Minibinder design against the PH domain of human Rho guanine nucleotide exchange factor 39

Target sequence: WFLRQGWLLVVPPHGEPRPRMFFLFTDVLLMAKPRPPLHLLRSGTFACKALYPMAQCHLSRVFGHSGGPCGGLLSLSFPHEKLLLMSTDQEELSRWYHSLTWAIS

Starting binder: MKFEVDVNELDIFVAVMPDNSNKPVAVFEFDKKEKKVIQYRLERKKKGPPFVKLSKEDYEEVLRLIREAYEASQ

A model of the two together, with the target as the first chain:
């Protein structure tokens, strides 16, 4: 069951934030990036980078208070990987928090 | 520099900000399970090394805040 899609910034441990498209379903979170626009036939499609099982996700909102650093961060912990997500739009990050919370429940 | 700490069940986070801004130049994470410190660079617009260079004093303050928060959670 599809819940939400949108752009979020992924913060890697040893690099700068990068934009990724996320597709949230009730059971999985799909991370994708745009395919290179090498040919007209592939323009506007996305390549899957990773799938994350929501049943094994621990979600927390970091610095989520009003006026917090960067408008807050979402920390998603999976058995073998962590995601740190941010957005320039605080309301969009809050909507993602609620959708992710729903998928985990 | 000013510092903000947030603690959850798994991790301790410290944001480092200029005194006149809430836009951090760095975020540090201490993973309580792995006992590891990770530094994140949050500024996407600047080109340069993959990490923000902090003064020794600022880095030591981050470590002190992490230790204090960890001990408080025992």
């Amino acid at each position: 069951w599809f819940l939400r899609q949108g752009w979020l910034l992924v913060v890697p441990p040893h690099g700068e934030p990068r934009p990724r498209m996320f597709f949230l379903f009730t059971d999985v979170l799909l991370m994708a990036k745009p395919r290179p626009p090498l040919h007209l036939l592939r323009s506007g499609t996305f390549a899957c980078k990773a799938l994350y099982p929501m049943a094994q996700c621990h979600l927390s909102r970091v610095f989520g208070h009003s006026g917090g650093p960067c408008g807050g961060l979402l920390s998603l912990s999976f058995p073998h990987e962590k995601l740190l997500l941010m957005s320039t739009d605080q309301e969009e990050l809050s909507r993602w928090y609620h959708s992710l919370t729903w998928a985990i429940s | 520099m000013k510092f903000e700490v947030d603690v959850n069940e798994l991790d301790i986070f410290v944001a480092v900000m200029p005194d006149n801004s809430n836009k951090p130049v760095a975020v540090f994470e201490f993973d309580k399970k792995e006992k590891k410190v990770i530094q994140y660079r949050l500024e996407r617009k600047k080109k340069g090394p993959p990490f923000v260079k902090l003064s020794k004093e600022d880095y030591e303050e981050v470590l002190r805040l992490i230790r204090e928060a960890y001990e408080a959670s025992q």

All structures were predicted, and each mutation's effect was inferred from a computed interface score rather than measured.

Candidate 1. The starting binder was mutated at three positions: Glu4 to Ala, Tyr40 to Ala and Pro50 to Val. The candidate underperformed badly in silico and could not be placed reliably on the target. Glu4 had contacted target Phe63, His65 and Pro69, while Tyr40 had covered target Val11, Pro12, Pro13 and Leu84; Pro50 was peripheral. Uncovering that nonpolar patch was a plausible cause, though not an isolated one. The starting design was kept.

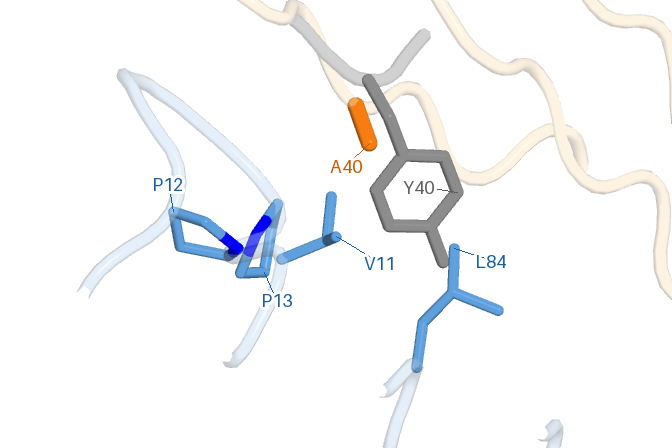
Binder Tyr40 to Ala beside target Val11, Pro12, Pro13 and Leu84, with the old side chain gray, the new one orange and target residues blue. Here and below, any dashes link polar atoms that lie close in one sampled model; the description keeps to bonds found in a majority of the models.

Candidate 2. Asp6 to Ile, Asp31 to Trp and Arg44 to Leu together left the score about level. The binder lost hydrogen bonds to the backbones of target Phe63 and Pro17 and a salt bridge to target Lys82. The new side chains lay against target Val62, Lys82 and Pro17, respectively, so packing may have offset the polar losses. None was retained.

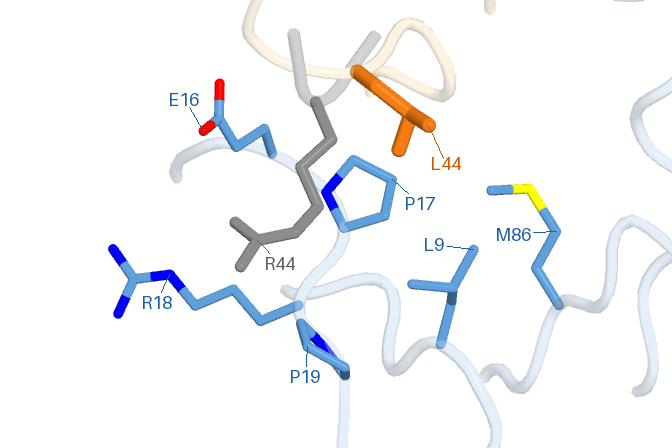
Binder Arg44 to Leu near target Leu9, Pro17 and Arg18.

Candidate 3. A single loop mutation, Pro24 to Arg, was predicted to strengthen binding greatly. Proline had rested on target Pro69 and Cys70. Arginine instead lay against target Phe63 and hydrogen-bonded to the backbone of target Gly71, while binder Glu4 lost its bond to target His65. A long, flexible side chain with a polar tip apparently suited this site, offering both packing and hydrogen bonding. This became the best design so far.

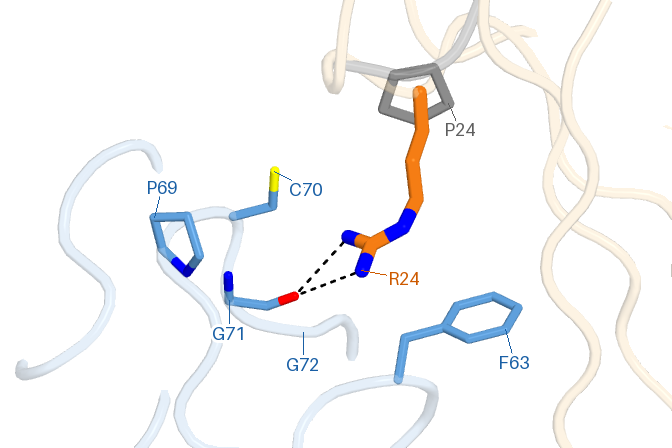
Binder Pro24 to Arg among target Phe63, Pro69, Cys70 and Gly71.

Candidate 4. With Arg44 to Met, the modelled interface deteriorated relative to candidate 3. The mutation removed a positive charge from a binder loop near target Arg18 and added packing against target Pro17, both seemingly favorable. Elsewhere, some packing against target Ser75 and Lys82 disappeared. The contacts gave no clear explanation for the decline, and arginine stayed.

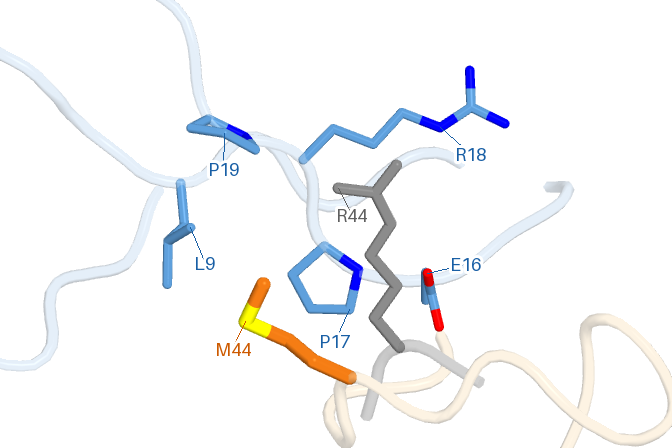
Binder Arg44 to Met near target Leu9, Pro17 and Arg18.

Candidate 5. Tyr40 to Trp, in the binder's fourth strand, was far inferior by the score. Tryptophan kept tyrosine's contacts with target Val11, Pro12, Pro13 and Leu84 and also reached target Lys82. The larger ring may have fitted the patch poorly or crowded that lysine, a partner for the binder's acidic residues. The mutation was dropped.

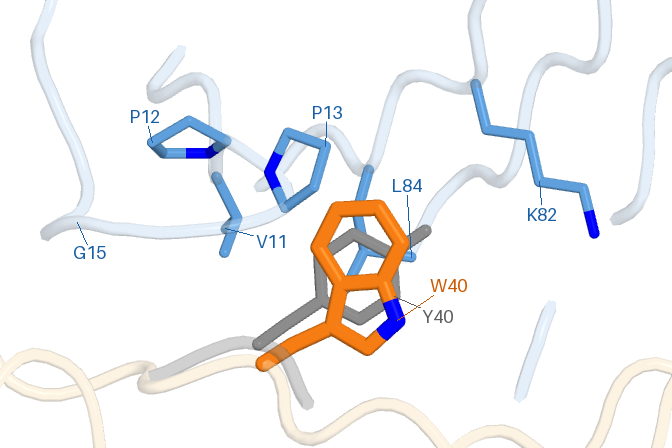
Binder Tyr40 to Trp against target Val11, Pro12, Pro13, Lys82 and Leu84.

Candidate 6. Combining Glu4 to Gln, Phe13 to Tyr and Leu42 to Arg was predicted to weaken binding sharply, and no dependable arrangement of the complex emerged. Glu4 had touched target Phe63, Phe13 had met target Val62, Phe63 and Ser75, and Leu42 had touched target Met86. Adding a hydroxyl and a charge to largely nonpolar contacts could have been costly, but the effects could not be separated. Candidate 3 stood.

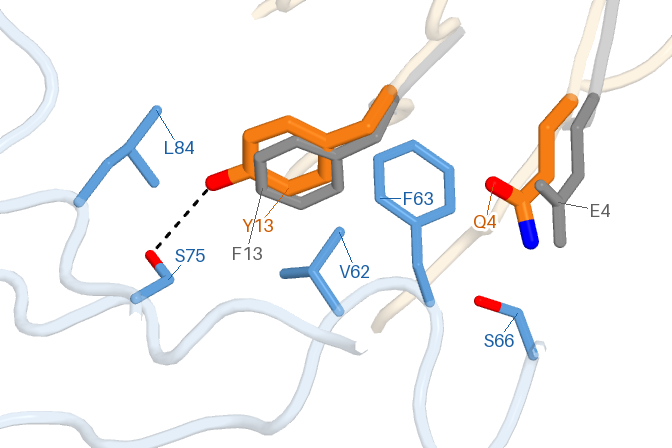
Binder Phe13 to Tyr and Glu4 to Gln with target Val62, Phe63, Ser75 and Leu84.

Candidate 7. This candidate carried Lys23 to Glu, Tyr40 to His, Arg44 to Met and Tyr59 to Lys, and it outperformed candidate 3 in silico. The smaller His40 still covered target Val11 and Leu84 and added a hydrogen bond to the backbone of target Pro12. Glu23 reached target Cys70, Met44 met target Leu9 and Pro17, and Lys59, in the binder's helix, made no lasting contact. Since Met44 alone had been unfavorable, the gain probably depended on one or more of its companions. All four were carried forward.

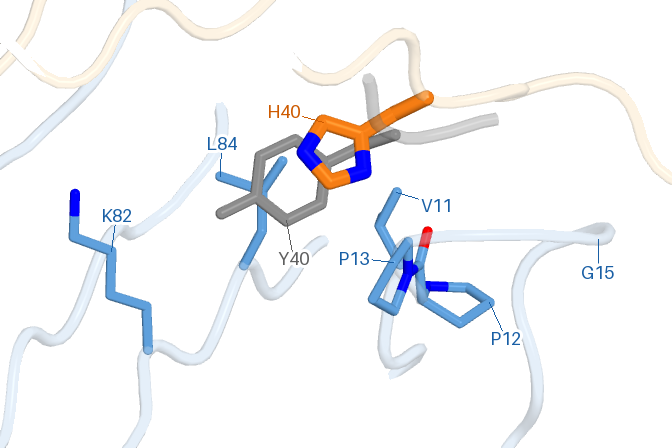
Binder Tyr40 to His beside target Val11, Pro12, Pro13 and Leu84.

Candidate 8. Phe13 to Pro, Glu23 to Gln, Arg24 to Met and Glu29 to Asp came next. The candidate underperformed severely in silico and was discarded, its placement too uncertain to show new contacts. Phe13 and Arg24 had both touched target Phe63, Glu23 had met target Cys70, and Glu29 had paired with target Lys82. Proline lacks a backbone amide hydrogen and may have disrupted the binder's second strand, although the other mutations could also have contributed.

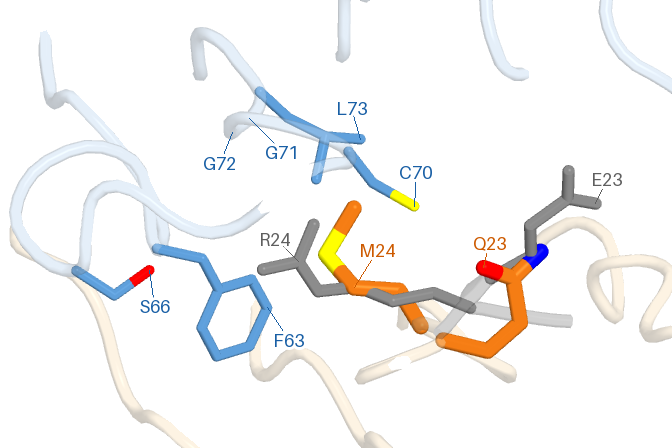
Binder Arg24 to Met and Glu23 to Gln, laid onto the earlier design's pose, near target Phe63, Cys70 and Gly71.

Candidate 9. The charge reversal Lys45 to Glu made little difference to predicted binding. This binder loop residue kept its hydrogen bond to target Glu16, despite now placing a like charge nearby. The bond used the binder's backbone, which probably explained the tolerance. Candidate 7 remained the best design so far.

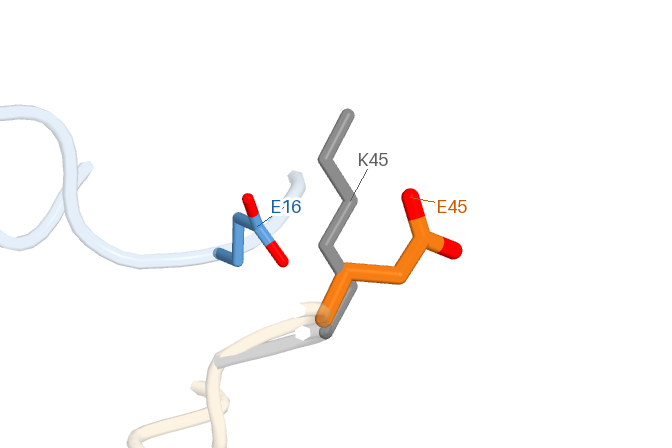
Binder Lys45 to Glu next to target Glu16.

Candidate 10. After Glu29 to Gln, Ile38 to Thr and Glu43 to Gln, the modelled interface improved. Gln29 gave up a salt bridge to target Lys82, Thr38 preserved contact with target Pro13, and Gln43 only grazed target Glu16 and Pro17, as before. Binder Phe13 regained contact with target Ser75. Binder Asp11 and Asp31 still paired with that lysine, so shedding surplus negative charge may have helped, though no mutation was tested alone. This became the best design so far.

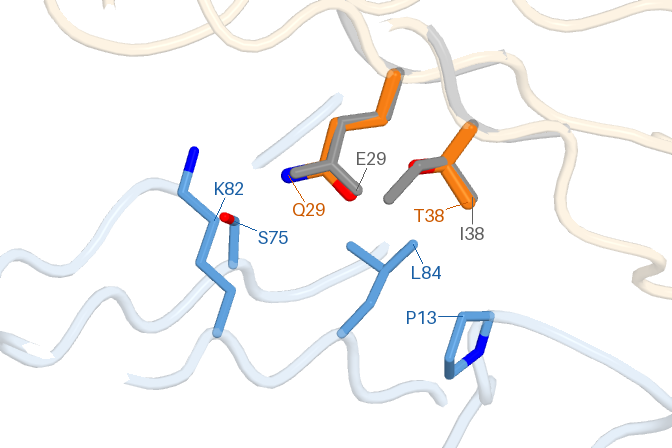
Binder Glu29 to Gln and Ile38 to Thr with target Pro13, Ser75, Lys82 and Leu84.

Candidate 11. Asp6 to Ala, Leu42 to Phe and Phe51 to Met gave a design far inferior to candidate 10 by the score. Ala6 lost contact with target Val62 and the hydrogen bond to the backbone of target Phe63. Phe42 extended beyond target Val11 to Leu73 and Met86, while Met51 made no consistent contact. Binder Arg24 also left target Phe63, suggesting an unfavorable shift in fit. The set was dropped.

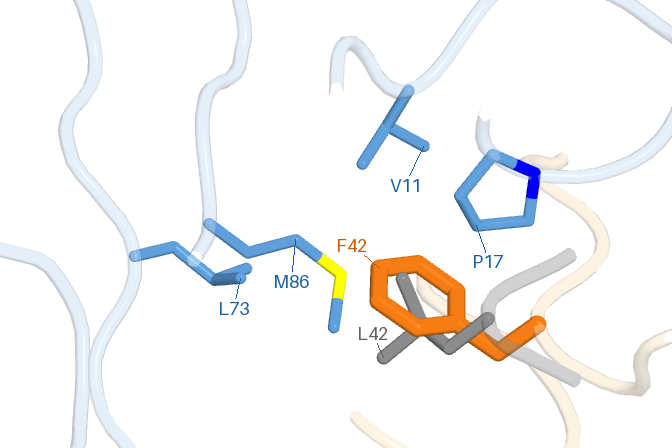
Binder Leu42 to Phe among target Val11, Pro17, Leu73 and Met86.

Candidate 12. The combination of Asp6 to Leu, Glu9 to Asp and Asn22 to Ile was predicted to weaken binding. Leu6 stayed against target Val62 and Phe63 but could not reproduce aspartate's hydrogen bond. Asp9 remained marginal near target His58, and Ile22 kept contact with target Pro69. The missing bond may have mattered, although candidate 2 had tolerated its loss in another setting. None was kept.

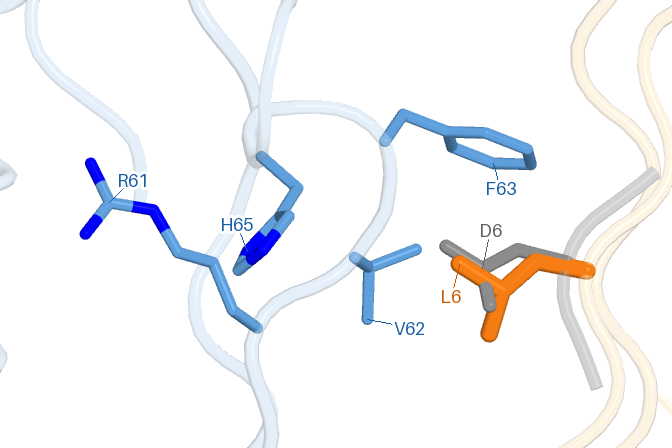
Binder Asp6 to Leu beside target Arg61, Val62, Phe63 and His65.

Candidate 13. The reversion Met44 to Arg performed about as well as candidate 10 in silico. Arginine covered target Leu9 and Pro17, as methionine had, and hydrogen-bonded to that proline's backbone, while contacts with target Ser75 and Pro69 lapsed elsewhere. Taken with candidate 4, this suggested that the preference at position 44 depended on the surrounding sequence. Met44 stayed.

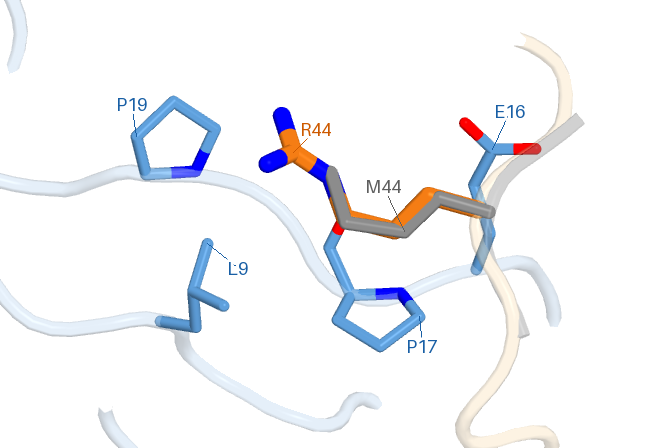
Binder Met44 to Arg near target Leu9, Glu16, Pro17 and Pro19.

Candidate 14. Val62 to Ala, in the binder's helix, left predicted binding essentially unchanged. Neither side chain engaged the target consistently, which probably accounted for the result. A new contact between binder Arg41 and target Gly15 brought no evident benefit, and the mutation was not adopted.

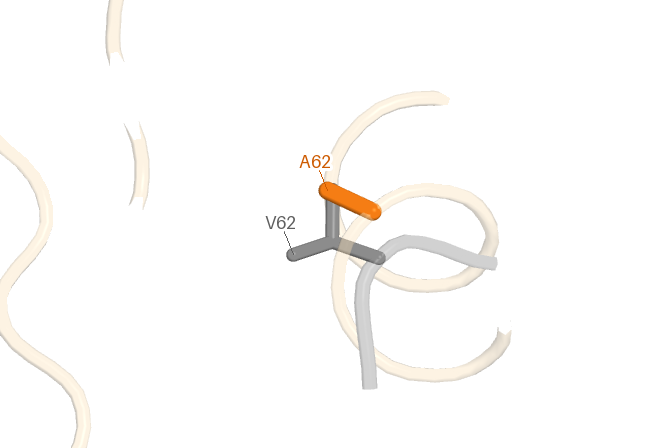
Binder Val62 to Ala, with no target residue close enough to be drawn.

Candidate 15. Arg24 to Pro, His40 to Tyr and Met44 to Arg restored three starting residues, and the modelled interface deteriorated. Position 24 moved from target Phe63 back to Pro69 and Cys70, while Tyr40 lacked histidine's hydrogen bond to target Pro12. Because restoring Arg44 alone had been neutral, position 24, position 40 or both were probably responsible. Candidate 10 was retained.

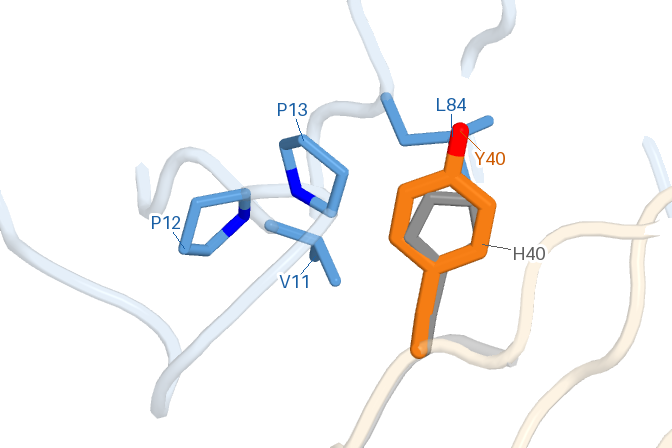
Binder His40 to Tyr against target Val11, Pro12, Pro13 and Leu84.

Candidate 16. With Phe13 to Asn, Val27 to Tyr, Asp31 to Tyr and Phe51 to Lys, the candidate underperformed by a wide margin in silico. Asn13 offered target Val62 and Phe63 a small polar group in place of a ring. Tyr27 reached beyond target Phe63 to Leu84, Tyr31 replaced the salt bridge to target Lys82 with packing, and Lys51 stayed peripheral. Binder Asn8 also lost its hydrogen bond to target Ser60. Candidate 2 had tolerated an aromatic at position 31, making positions 13 and 27 likelier causes. All four were discarded.

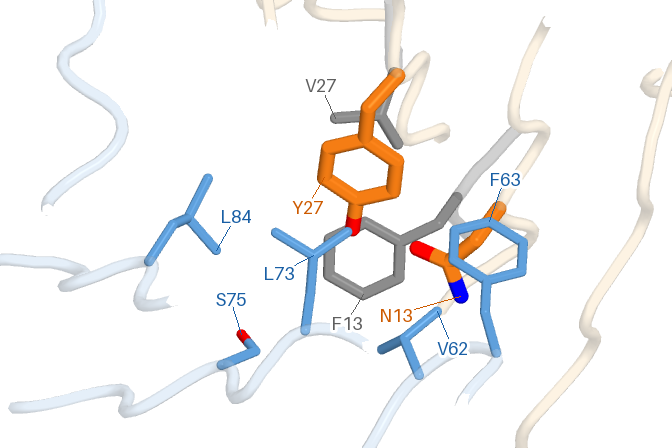
Binder Phe13 to Asn and Val27 to Tyr with target Val62, Phe63, Ser75 and Leu84.

Candidate 17. Glu4 to Trp, His40 to Trp and Leu42 to Ile were jointly inferior by the score. Trp4 spread from target Phe63 to Gly68 and Pro69, and Ile42 added target Leu73 and Met86. Trp40 lost the hydrogen bond to target Pro12 and again touched target Lys82, while binder Arg24 left target Phe63. Candidate 5 pointed to Trp40 as a likely liability, and the set was not kept.

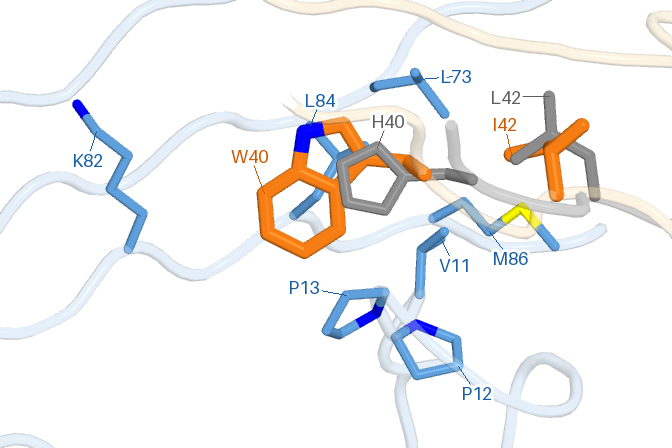
Binder His40 to Trp and Leu42 to Ile among target Val11, Pro12, Leu73, Lys82 and Met86.

Candidate 18. Asn22 to Asp had no appreciable effect on the score. Asparagine had touched target Pro69, whereas aspartate found no regular partner, suggesting that this contact between loops contributed little. Asn22 was retained.

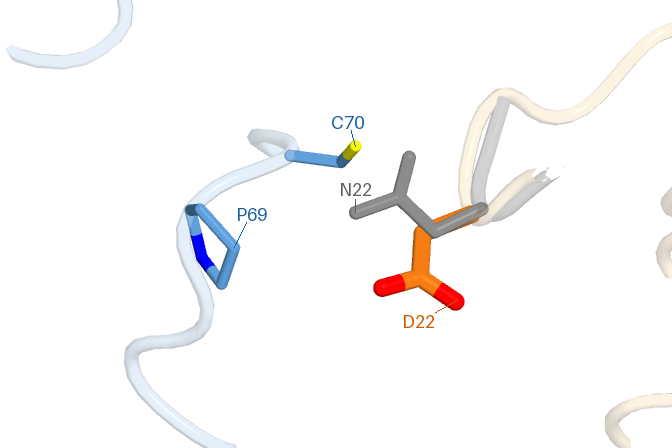
Binder Asn22 to Asp near target Pro69 and Cys70.

Candidate 19. Asp6 to Trp, Phe13 to Tyr, Arg24 to Val and Gln43 to Tyr were together predicted to weaken binding greatly. Trp6 lost the hydrogen bond to target Phe63, and Val24 traded that residue for target Pro69 and Cys70. Tyr43 stayed at the fringe, while neighboring Met44 slipped off target Leu9 and Pro17. Tyr13 gained a hydrogen bond to target Ser75, evidently not enough to compensate. No single cause could be assigned, and the mutations were dropped.

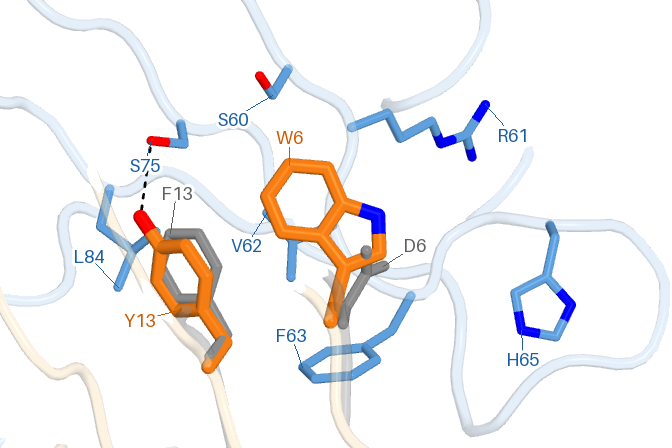
Binder Phe13 to Tyr and Asp6 to Trp with target Ser60, Val62, Phe63, Ser75 and Leu84.

Candidate 10 was the best design overall, far superior to the start by the score and with a confidently predicted interface. It carried Lys23 to Glu, Pro24 to Arg, Glu29 to Gln, Ile38 to Thr, Tyr40 to His, Glu43 to Gln, Arg44 to Met and Tyr59 to Lys.

Final binder: MKFEVDVNELDIFVAVMPDNSNERVAVFQFDKKEKKVTQHRLQMKKKGPPFVKLSKEDKEEVLRLIREAYEASQ

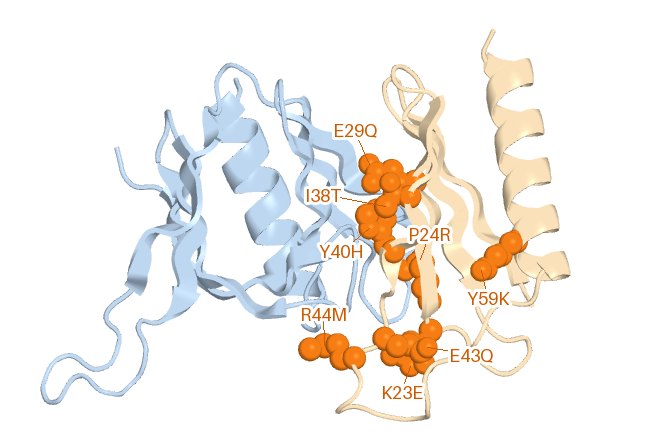
The final complex, with the target pale blue, the binder pale orange and side chains that differ from the start as orange spheres.

The predictions favored a binder covering two nonpolar regions of the target. Around target Val62 and Phe63, they favored phenylalanine at binder position 13, supported by the small Ala15 and Val27, and long, polar-tipped arginine at 24, the only gain traced to a single mutation. At target Val11, Pro12, Pro13 and Leu84, the favored combination had a compact, hydrogen-bonding histidine at 40, threonine at 38 and leucine at 42. In that setting, either methionine or arginine at 44 could cover target Leu9 and Pro17.

Polar contacts completed the modelled interface: binder Asp6 with the backbone of target Phe63, Asn8 with target Ser60, and Asp11 and Asp31 with target Lys82. Another acid at 29 appeared unnecessary, and binder positions 22, 45 and 62 tolerated the mutations tried alone.

The clearest things to avoid were tryptophan at 40 and proline at 24. Every candidate that replaced binder Phe13 or Leu42 also underperformed in silico, as did most that replaced Asp6 and the one with alanine at 40, though always alongside other mutations. Overall, the predictions favored close fit and well-placed polar groups over bulkier side chains that simply touched more of the target.